User: The target is thioredoxin from Amphimedon queenslandica: MFITARRDEYDIKDDADFKKRVLENKKPVVVDFHAVWCGPCRDLAPKLSKIVNSRDNKVDLAKVNIDHHQELAVNYGVAAVPTVMLMKDGKMITSFLGLISDKEIEDFVPKE

The starting antibody Fv, numbered sequentially along each chain: VH: EVQLQESGPSLVKPSQTLSLTCSVTGDSITDDVWSWIRKFPGNKLEYMGYIDYEGSSGYHPSLKSRISITRDTSKNQHYLQLSSVTTEDTATYYCANMWDYYWGEGTLVTVSA VL: DIVLTQSPATLSVTPGDSVSLSCRASQSIFKYLHWYQQKSHESPRLLIKYADQLHSGIPSRFSGSGSGTDFTLSINSVETEDFGMYFCQQEFGPTRTFGGGTKLEIK

In silico complex, binder last:
């Protein structure tokens, strides 16, 4: 029996990785801007992961640590964490800031 | 129940390295983010830095050139090293876990010639 | 760094009085502010998380309010065990910082 790494959820390594896996992705991508010191980020991450996993590989979750990717965070106007963005076809569609309800997260994450 | 205990020398000479140990019982140090905080005479608190689930550390900018926070998961301990100390580093040093908000008892370190 | 300014520095009260302690942030930190109590010879004790969420095991006479830059810790009918130092702490910015503290003392 194999334990398979999830391909729909990943940590962004650099700008080239973000371009390839987020901007050029044919699927919608939920982008979670976070930091390790951020309490609401810690509470949000497993909720996002669970919901994205339920989308049967039709949506990706890209995690961006703002302490490691400061220019990327600045370029997208991230002033606070958690900031979650829905990206499709290289464009930001909508976003939210902070910890929102499970129902609101479910509605935020595309089913297709 | 998580318990935290700081240990190390109570007296350090200027220009030396201050080294402290935080011993953790009741939980694995890989299951939280662990912090060092110090309290100066006059009740000023300073958050010094942390070590995360993966062993990566983040530091207060004013300390970045002389601070190191590390861990030994086999001993369930994490460590503070602060180099080139001066009398301004005299403080009570606490370790704490980030997400359960428990603090150790604290240890006073005096920097004096 | 995000500077937290607490006022007053000292507050002298009689047990049974109700009091409010102020914490003001140098920029908006939304609700990412915590309140701690520290009595003599003890470690800090978390009272309030995220501006207004009472921590488990803390008496209901403690409450918090505010968002953005202005935050208040309220103690309804101070008890003798409440005397000590009170600190606010933010977890919005990349570096966690503390306020200078308010000493609550018996009149």
């Amino acid at each position: 029996m194999f334990i398979t790494a999830r391909r729909d959820e990943y940590d962004i390594k650099d700008d080239a990785d973000f371009k390839k896996r987020v901007l050029e992705n044919k699927k919608p991508v939920v982008v979670d801007f976070h930091a390790v010191w951020c309490g609401p980020c810690r509470d949000l991450a497993p909720k996002l992961s669970k919901i994205v996993n339920s989308r049967d590989n039709k949506v990706d979750l890209a995690k961006v640590n703002i302490d490691h990717h400061q220019e990327l965070a600045v370029n997208y106007g991230v002033a606070a964490v958690p900031t979650v963005m829905l990206m499709k076809d290289g464009k930001m569609i909508t976003s939210f800031l902070g910890l929102i309800s499970d129902k609101e997260i479910e509605d935020f994450v595309p089913k297709e | 129940e998580v318990q935290l205990q700081e240990s190390g020398p109570s007296l350090v000479k200027p220009s030396q390295t201050l080294s402290l140990t935080c011993s953790v019982t009741g939980d694995s140090i890989t299951d939280d983010v662990w912090s060092w905080i110090r309290k100066f005479p006059g009740n000023k608190l300073e958050y010094m830095g942390y070590i995360d689930y993966e062993g990566s550390s983040g530091y207060h900018p004013s300390l970045k050139s002389r601070i190191s926070i590390t861990r030994d998961t086999s001993k369930n301990q994490h460590y503070l090293q602060l180099s080139s100390v001066t009398t301004e580093d005299t403080a009570t040093y606490y370790c704490a876990n980030m997400w359960d908000y428990y603090w150790g008892e604290g240890t006073l370190v005096t920097v004096s010639a | 760094d995000i500077v937290l300014t607490q006022s007053p520095a000292t507050l002298s009260v009689t047990p049974g009085d109700s009091v409010s302690l102020s914490c003001r942030a140098s920029q908006s930190i939304f609700k990412y502010l915590h309140w701690y109590q520290q009595k003599s010879h003890e470690s800090p004790r978390l009272l309030i998380k995220y501006a207004d969420q009472l921590h488990s095991g803390i008496p209901s006479r403690f409450s918090g309010s505010g968002s953005g830059t202005d935050f208040t810790l309220s103690i309804n009918s101070v008890e003798t065990e409440d005397f000590g130092m009170y600190f606010c702490q933010q977890e919005f910015g990349p570096t966690r910082t503390f306020g200078g503290g308010t000493k609550l003392e018996i009149k």

Reply: All structures and outcomes here are model predictions, untested by experiment.

User: Heavy Met98 packs on the target's Trp37, and light Glu91 grazes target residues Trp37 through Pro40. What are lysine in place of Met98 and serine in place of Glu91 likely to do to binding?

Reply: Likely diminish it. The variant has no reliable pose, so the responsible mutation is unclear.

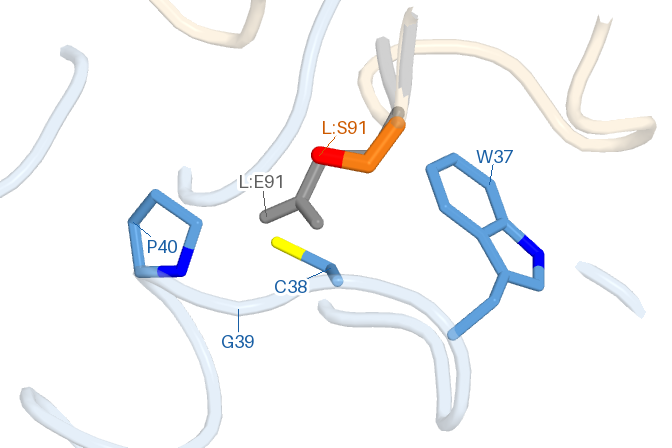
Light Glu91 to serine near Trp37 through Pro40, with old side chains gray, new ones orange and target residues blue. In every panel, a dashed line is a polar contact in that particular model; the text goes by what most predictions agree on, which may be fewer bonds.

User: Light Asp52 has no steady contact, while light Phe92 packs on the target's Ala80. Does a variant with asparagine in place of Asp52 and serine in place of Phe92 outperform the starting design?

Reply: No, it is predicted to underperform, and its pose is uncertain. Serine may be too small and polar to cover Ala80.

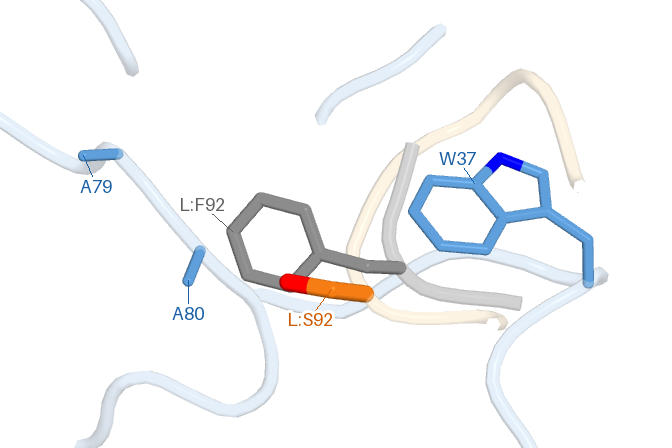
Light Phe92 to serine, with target Trp37, Ala79 and Ala80.

User: Light Phe30 brushes the target's Leu97. What does tyrosine in its place, plus lysine in place of heavy Met98 against target Trp37, do to affinity?

Reply: It lowers predicted affinity. With no dependable pose, the cause stays open.

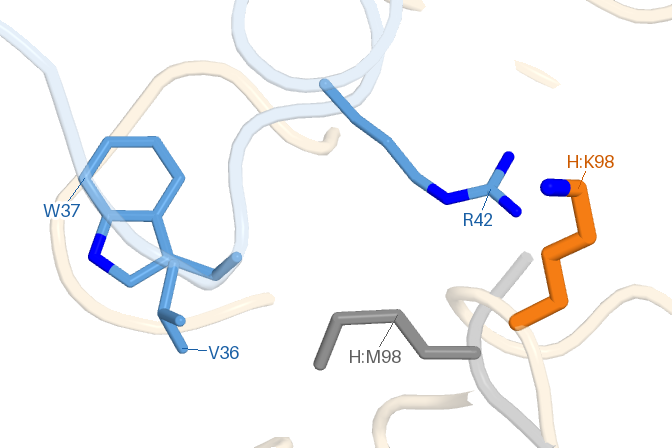
Heavy Met98 to lysine, with target Val36, Trp37 and Arg42.

User: Heavy Tyr50 packs on the target's Val36 and Trp37, and heavy Asp52 on Val36. Do aspartate in place of Tyr50 and asparagine in place of Asp52 strengthen binding?

Reply: No, modelled binding gets weaker, and no clear pose emerges. A short, charged aspartate probably replaces an aromatic ring poorly against these hydrophobic residues.

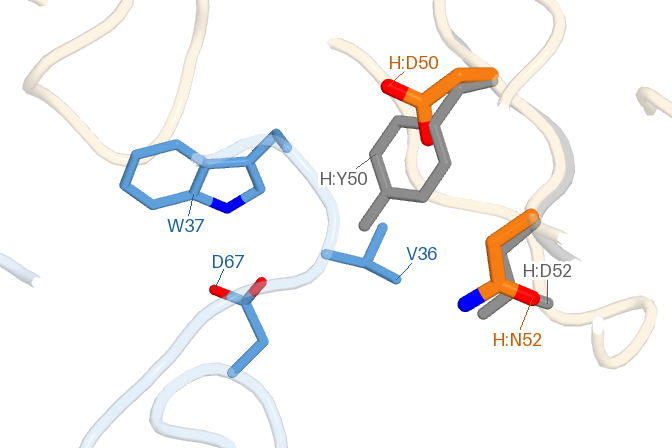
Heavy Tyr50 to aspartate and Asp52 to asparagine, with target Val36, Trp37 and Asp67.

User: In light CDR3, Phe92 packs on the target's Ala80, Gly93 grazes its Trp37, and Arg96 hydrogen-bonds to that tryptophan's backbone. What would you anticipate from alanine, glutamate and threonine in their respective places?

Reply: A predicted decline, without a trustworthy pose. Losing bulk at 92 or glycine's flexibility at 93 could contribute.

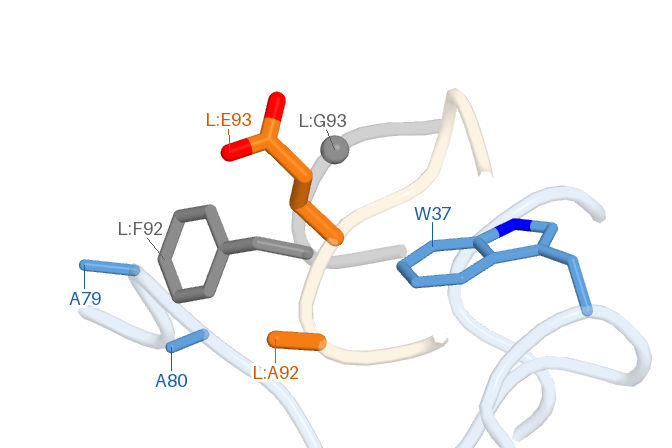
Light Phe92 to alanine and Gly93 to glutamate, with target Trp37, Ala79 and Ala80.

User: Heavy Val33 just reaches the target's Val36. Assess whether methionine in its place damages binding, together with valines in place of light Gly93 and Arg96, both beside target Trp37.

Reply: It does; predicted binding suffers, and the pose is unresolved. Branched valine may strain the loop at 93, though no mutation is isolated.

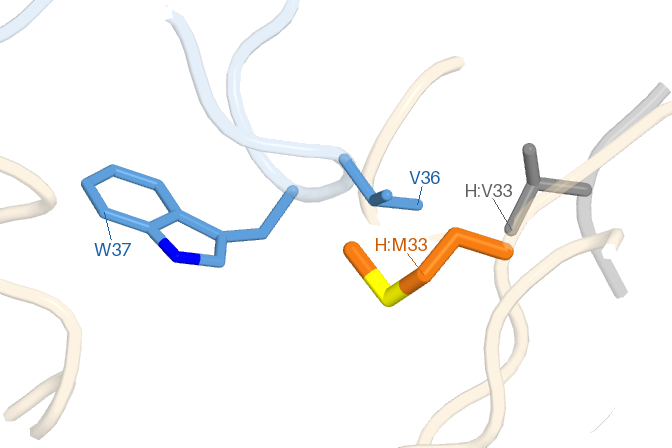
Heavy Val33 to methionine, with target Val36 and Trp37.

User: Light Tyr32 rests on the target's Pro40, heavy Tyr50 on its Val36 and Trp37, and light Gly93 skims Trp37. What are alanines in place of Tyr32 and Gly93, with histidine in place of Tyr50, likely to do?

Reply: Likely diminish binding. No pose is convincing, but shrinking two tyrosines plausibly sacrifices hydrophobic packing. The starting design remains the best so far.

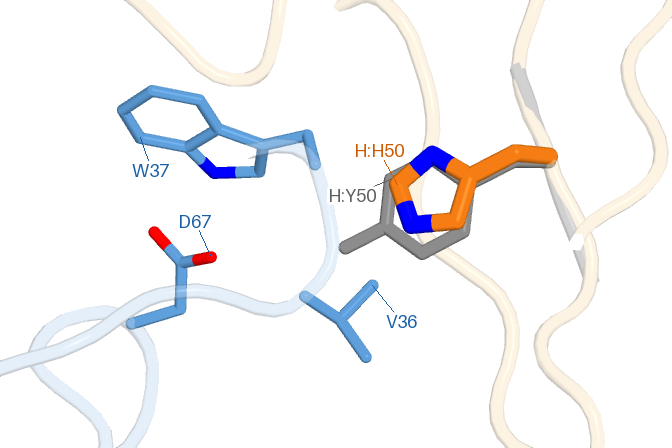
Heavy Tyr50 to histidine, with target Val36, Trp37 and Asp67.

User: Light Glu91 skims the target's Trp37 through Pro40, and light Arg96 bonds to the Trp37 backbone. Does glutamine in place of Glu91, with serine in place of Arg96, outperform that design?

Reply: Yes, it is predicted to outperform, becoming the best design so far. Gln91 forms a backbone-to-backbone hydrogen bond with target Gly39, while Ser96 has no steady contact. Heavy Val33 now packs on target Val36, and heavy Tyr50 and Asp52 hydrogen-bond to target Asp67 and His68, respectively. Removing two charges may let the loop settle better, and Arg96's bond appears dispensable.

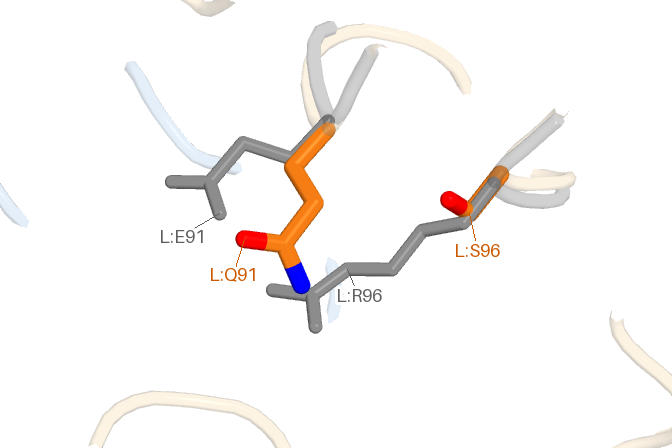
Light Glu91 to glutamine and Arg96 to serine, with the old binder laid onto the new pose.

User: Light Phe30 now lacks steady contact, and light Phe92 packs on the target's Pro40. What do tyrosine in place of Phe30 and leucine in place of Phe92 do to affinity?

Reply: They raise predicted affinity, and both are carried forward. The pose shifts: Tyr30 packs on target Ala80 and Leu97, while Leu92 only brushes Trp37 and Ala80. Heavy Asp100 gains a salt bridge with target Arg42, and light Tyr32 a hydrogen bond to the target's Val81 backbone. These gains apparently outweigh heavy Val33 and Tyr50 leaving target Val36, and Tyr50 losing its Asp67 bond.

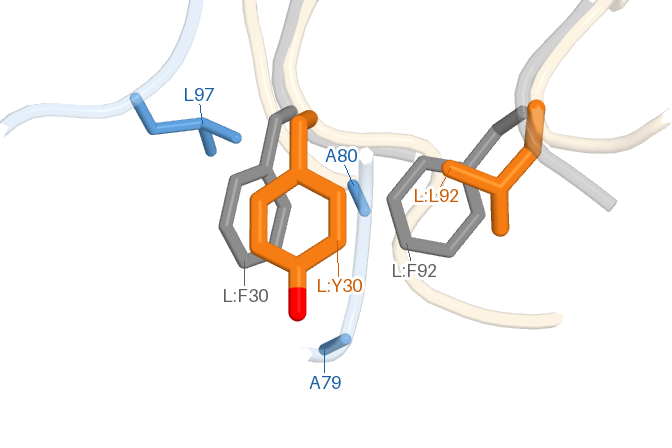
Light Phe92 to leucine and Phe30 to tyrosine, with target Ala79, Ala80 and Leu97.

User: Heavy Tyr53 packs on the target's Val36, heavy Trp99 on its Cys38, Gly39 and Arg42, and light Tyr30 on its Ala80 and Leu97. Do leucine, methionine and glycine in their respective places strengthen binding?

Reply: No, computed binding gets far weaker, with no credible pose. Removing three aromatic rings probably strips away much of the contact surface.

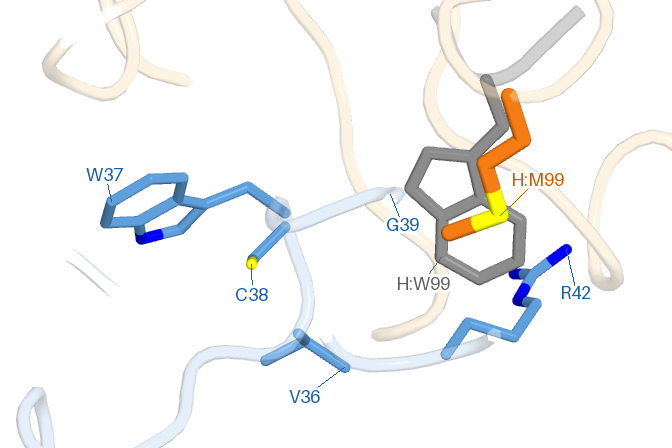
Heavy Trp99 to methionine, with target Val36 through Gly39 and Arg42.

User: Heavy Glu54 grazes the target's Val36. What would you anticipate from histidine in its place, plus isoleucine in place of light Tyr30, which covers target Ala80 and Leu97?

Reply: A large predicted decline, with the pose uncertain. Isoleucine may lack the reach to span that patch, though histidine could also contribute.

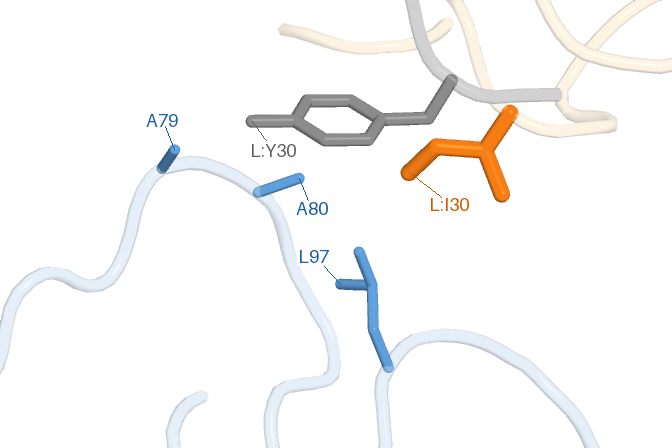
Light Tyr30 to isoleucine, with target Ala79, Ala80 and Leu97.

User: Heavy Tyr53 lies against the target's Val36, and light Tyr50 against its Pro40. Assess whether leucine in place of Tyr53 and valine in place of Tyr50 damage binding.

Reply: They do; modelled binding suffers. Neither replacement keeps a steady contact, perhaps because both are shorter, and the pose shifts. Heavy Val33 and Tyr50 regain target Val36 and heavy Asp52 bonds to target His68, but the Arg42 salt bridge and light Tyr30's packing disappear.

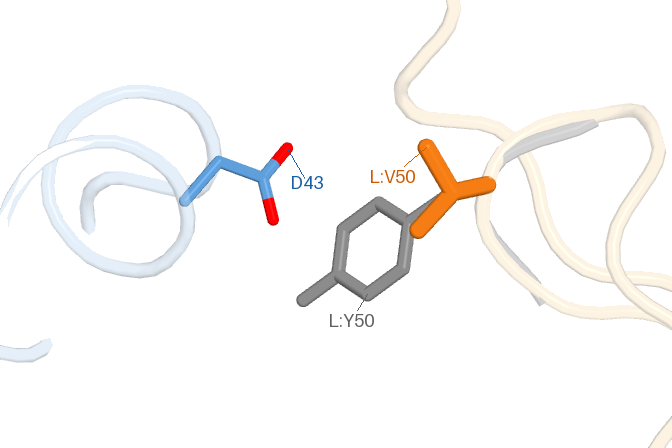
Light Tyr50 to valine, with target Asp43.

User: Heavy Met98 packs on the target's Trp37, while heavy Tyr101 and light Gln91 have no steady contact. What are lysine, leucine and serine in their respective places likely to do?

Reply: Likely enhance binding, making this the best design so far. Lys98 still packs on Trp37, presumably through its hydrocarbon stem, and heavy Trp99 gains a hydrogen bond to the target's Val36 backbone. Leu101 and Ser91 make no steady contact, so any effect is probably indirect. Lys98 with Ser91 fared worse in the starting design, suggesting that the surrounding residues matter.

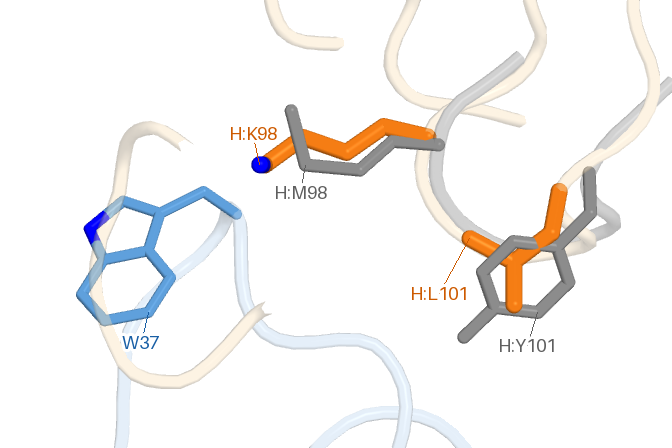
Heavy Met98 to lysine and Tyr101 to leucine, with target Trp37.

User: Heavy Glu54 brushes the target's Val36, while heavy Trp99 bonds to its backbone and packs on target Gly39 and Arg42. Does valine in place of Glu54, with glutamine in place of Trp99, outperform the best design so far?

Reply: No, it is predicted to underperform badly. Val54 still only brushes Val36. Gln99 keeps Gly39 and hydrogen-bonds to target Asp43, but loses the Val36 bond and Arg42 packing. Light Tyr30 and Leu92 gain packing on target Ala79 and Ala80, respectively, which seemingly cannot replace tryptophan's broad ring.

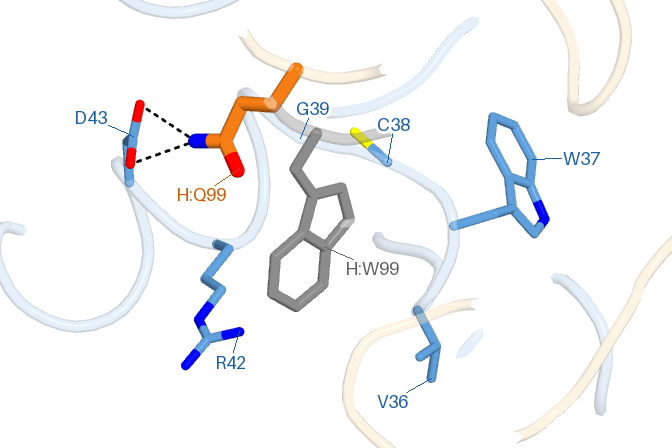
Heavy Trp99 to glutamine, with target Val36 through Gly39, Arg42 and Asp43.

User: Light Asp52 and His55 have no steady contact, and light Leu92 skims the target's Trp37 and Ala80. What do asparagine, valine and serine in their respective places do to affinity?

Reply: They lower predicted affinity sharply. Asn52 and Val55 remain out of contact, Ser92 only grazes Trp37, and light Tyr30 gains a hydrogen bond to the target's Leu97 backbone. Hydrophobic bulk at 92 may matter, but these contacts hardly explain so large a drop.

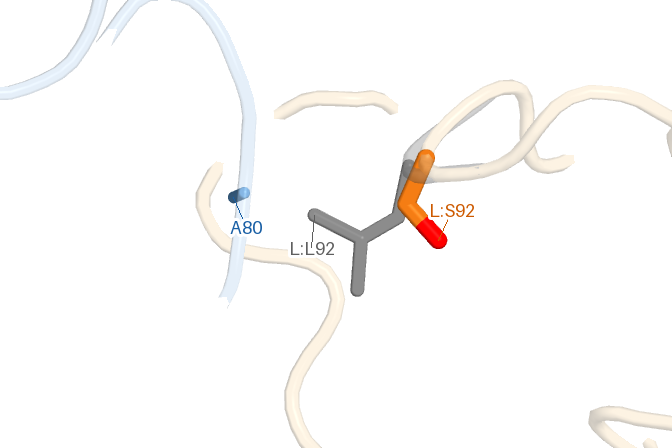
Light Leu92 to serine, with target Ala80.

User: Heavy Tyr50 packs on the target's Trp37, heavy Asp52 packs on its Val36, and light Gly93 grazes Trp37. Do arginines in place of Tyr50 and Gly93, with asparagine in place of Asp52, strengthen binding?

Reply: No, predicted binding gets far weaker, and no reliable pose remains. Two long, charged side chains may crowd Trp37.

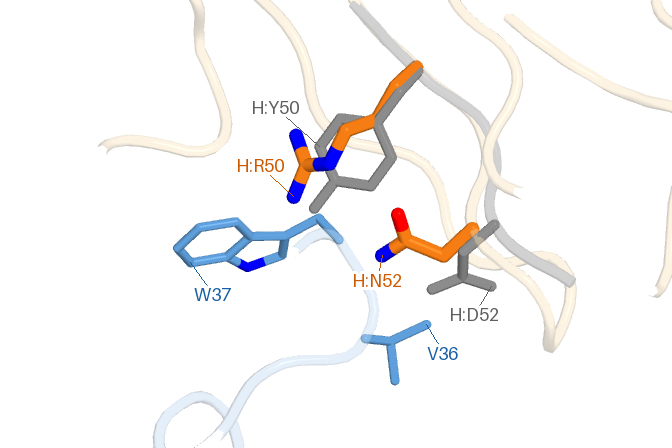
Heavy Tyr50 to arginine and Asp52 to asparagine, with target Val36 and Trp37.

User: Which design is best overall?

Reply: The one carrying heavy Lys98 and Leu101 with light Tyr30, Ser91, Leu92 and Ser96. It is predicted to bind far better than the start, with moderate confidence in its interface.

Its sequence: VH: EVQLQESGPSLVKPSQTLSLTCSVTGDSITDDVWSWIRKFPGNKLEYMGYIDYEGSSGYHPSLKSRISITRDTSKNQHYLQLSSVTTEDTATYYCANKWDLYWGEGTLVTVSA VL: DIVLTQSPATLSVTPGDSVSLSCRASQSIYKYLHWYQQKSHESPRLLIKYADQLHSGIPSRFSGSGSGTDFTLSINSVETEDFGMYFCQQSLGPTSTFGGGTKLEIK

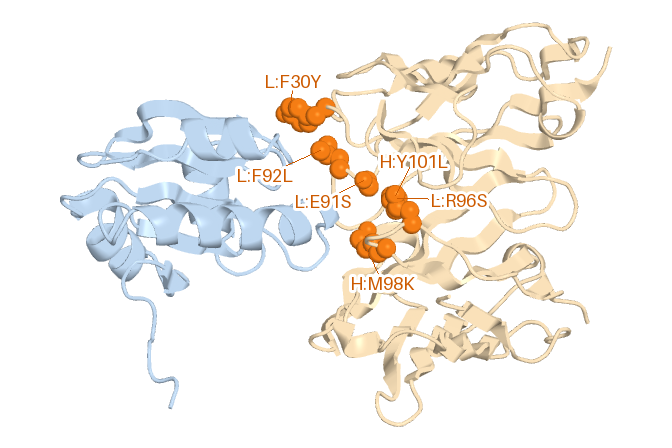
The final complex, with the target pale blue, the binder pale orange and side chains that differ from the start as orange spheres.

User: What does this target want from a binder?

Reply: The predictions favor aromatic and hydrophobic packing around the target's Val36 and Trp37, supplied by heavy Val33, Tyr50 and Tyr53 and light Pro94, alongside heavy Asp52 and Lys98. They favor tryptophan at heavy 99, covering target Gly39 and Arg42 and bonding to the Val36 backbone, with an acidic heavy 100 pairing with Arg42. On the light chain, they favor tyrosine at 30 for target Ala80 and Leu97, and tyrosines at 32 and 50 for Pro40, with Tyr32 also bonding to the Val81 backbone.

Light 91 and 96 accept small polar residues in this setting. The predictions argue against replacing the contacting tyrosines or tryptophan, putting serine or alanine at light 92, or giving up light Gly93. Every variant combines mutations, so these individual preferences remain inferences.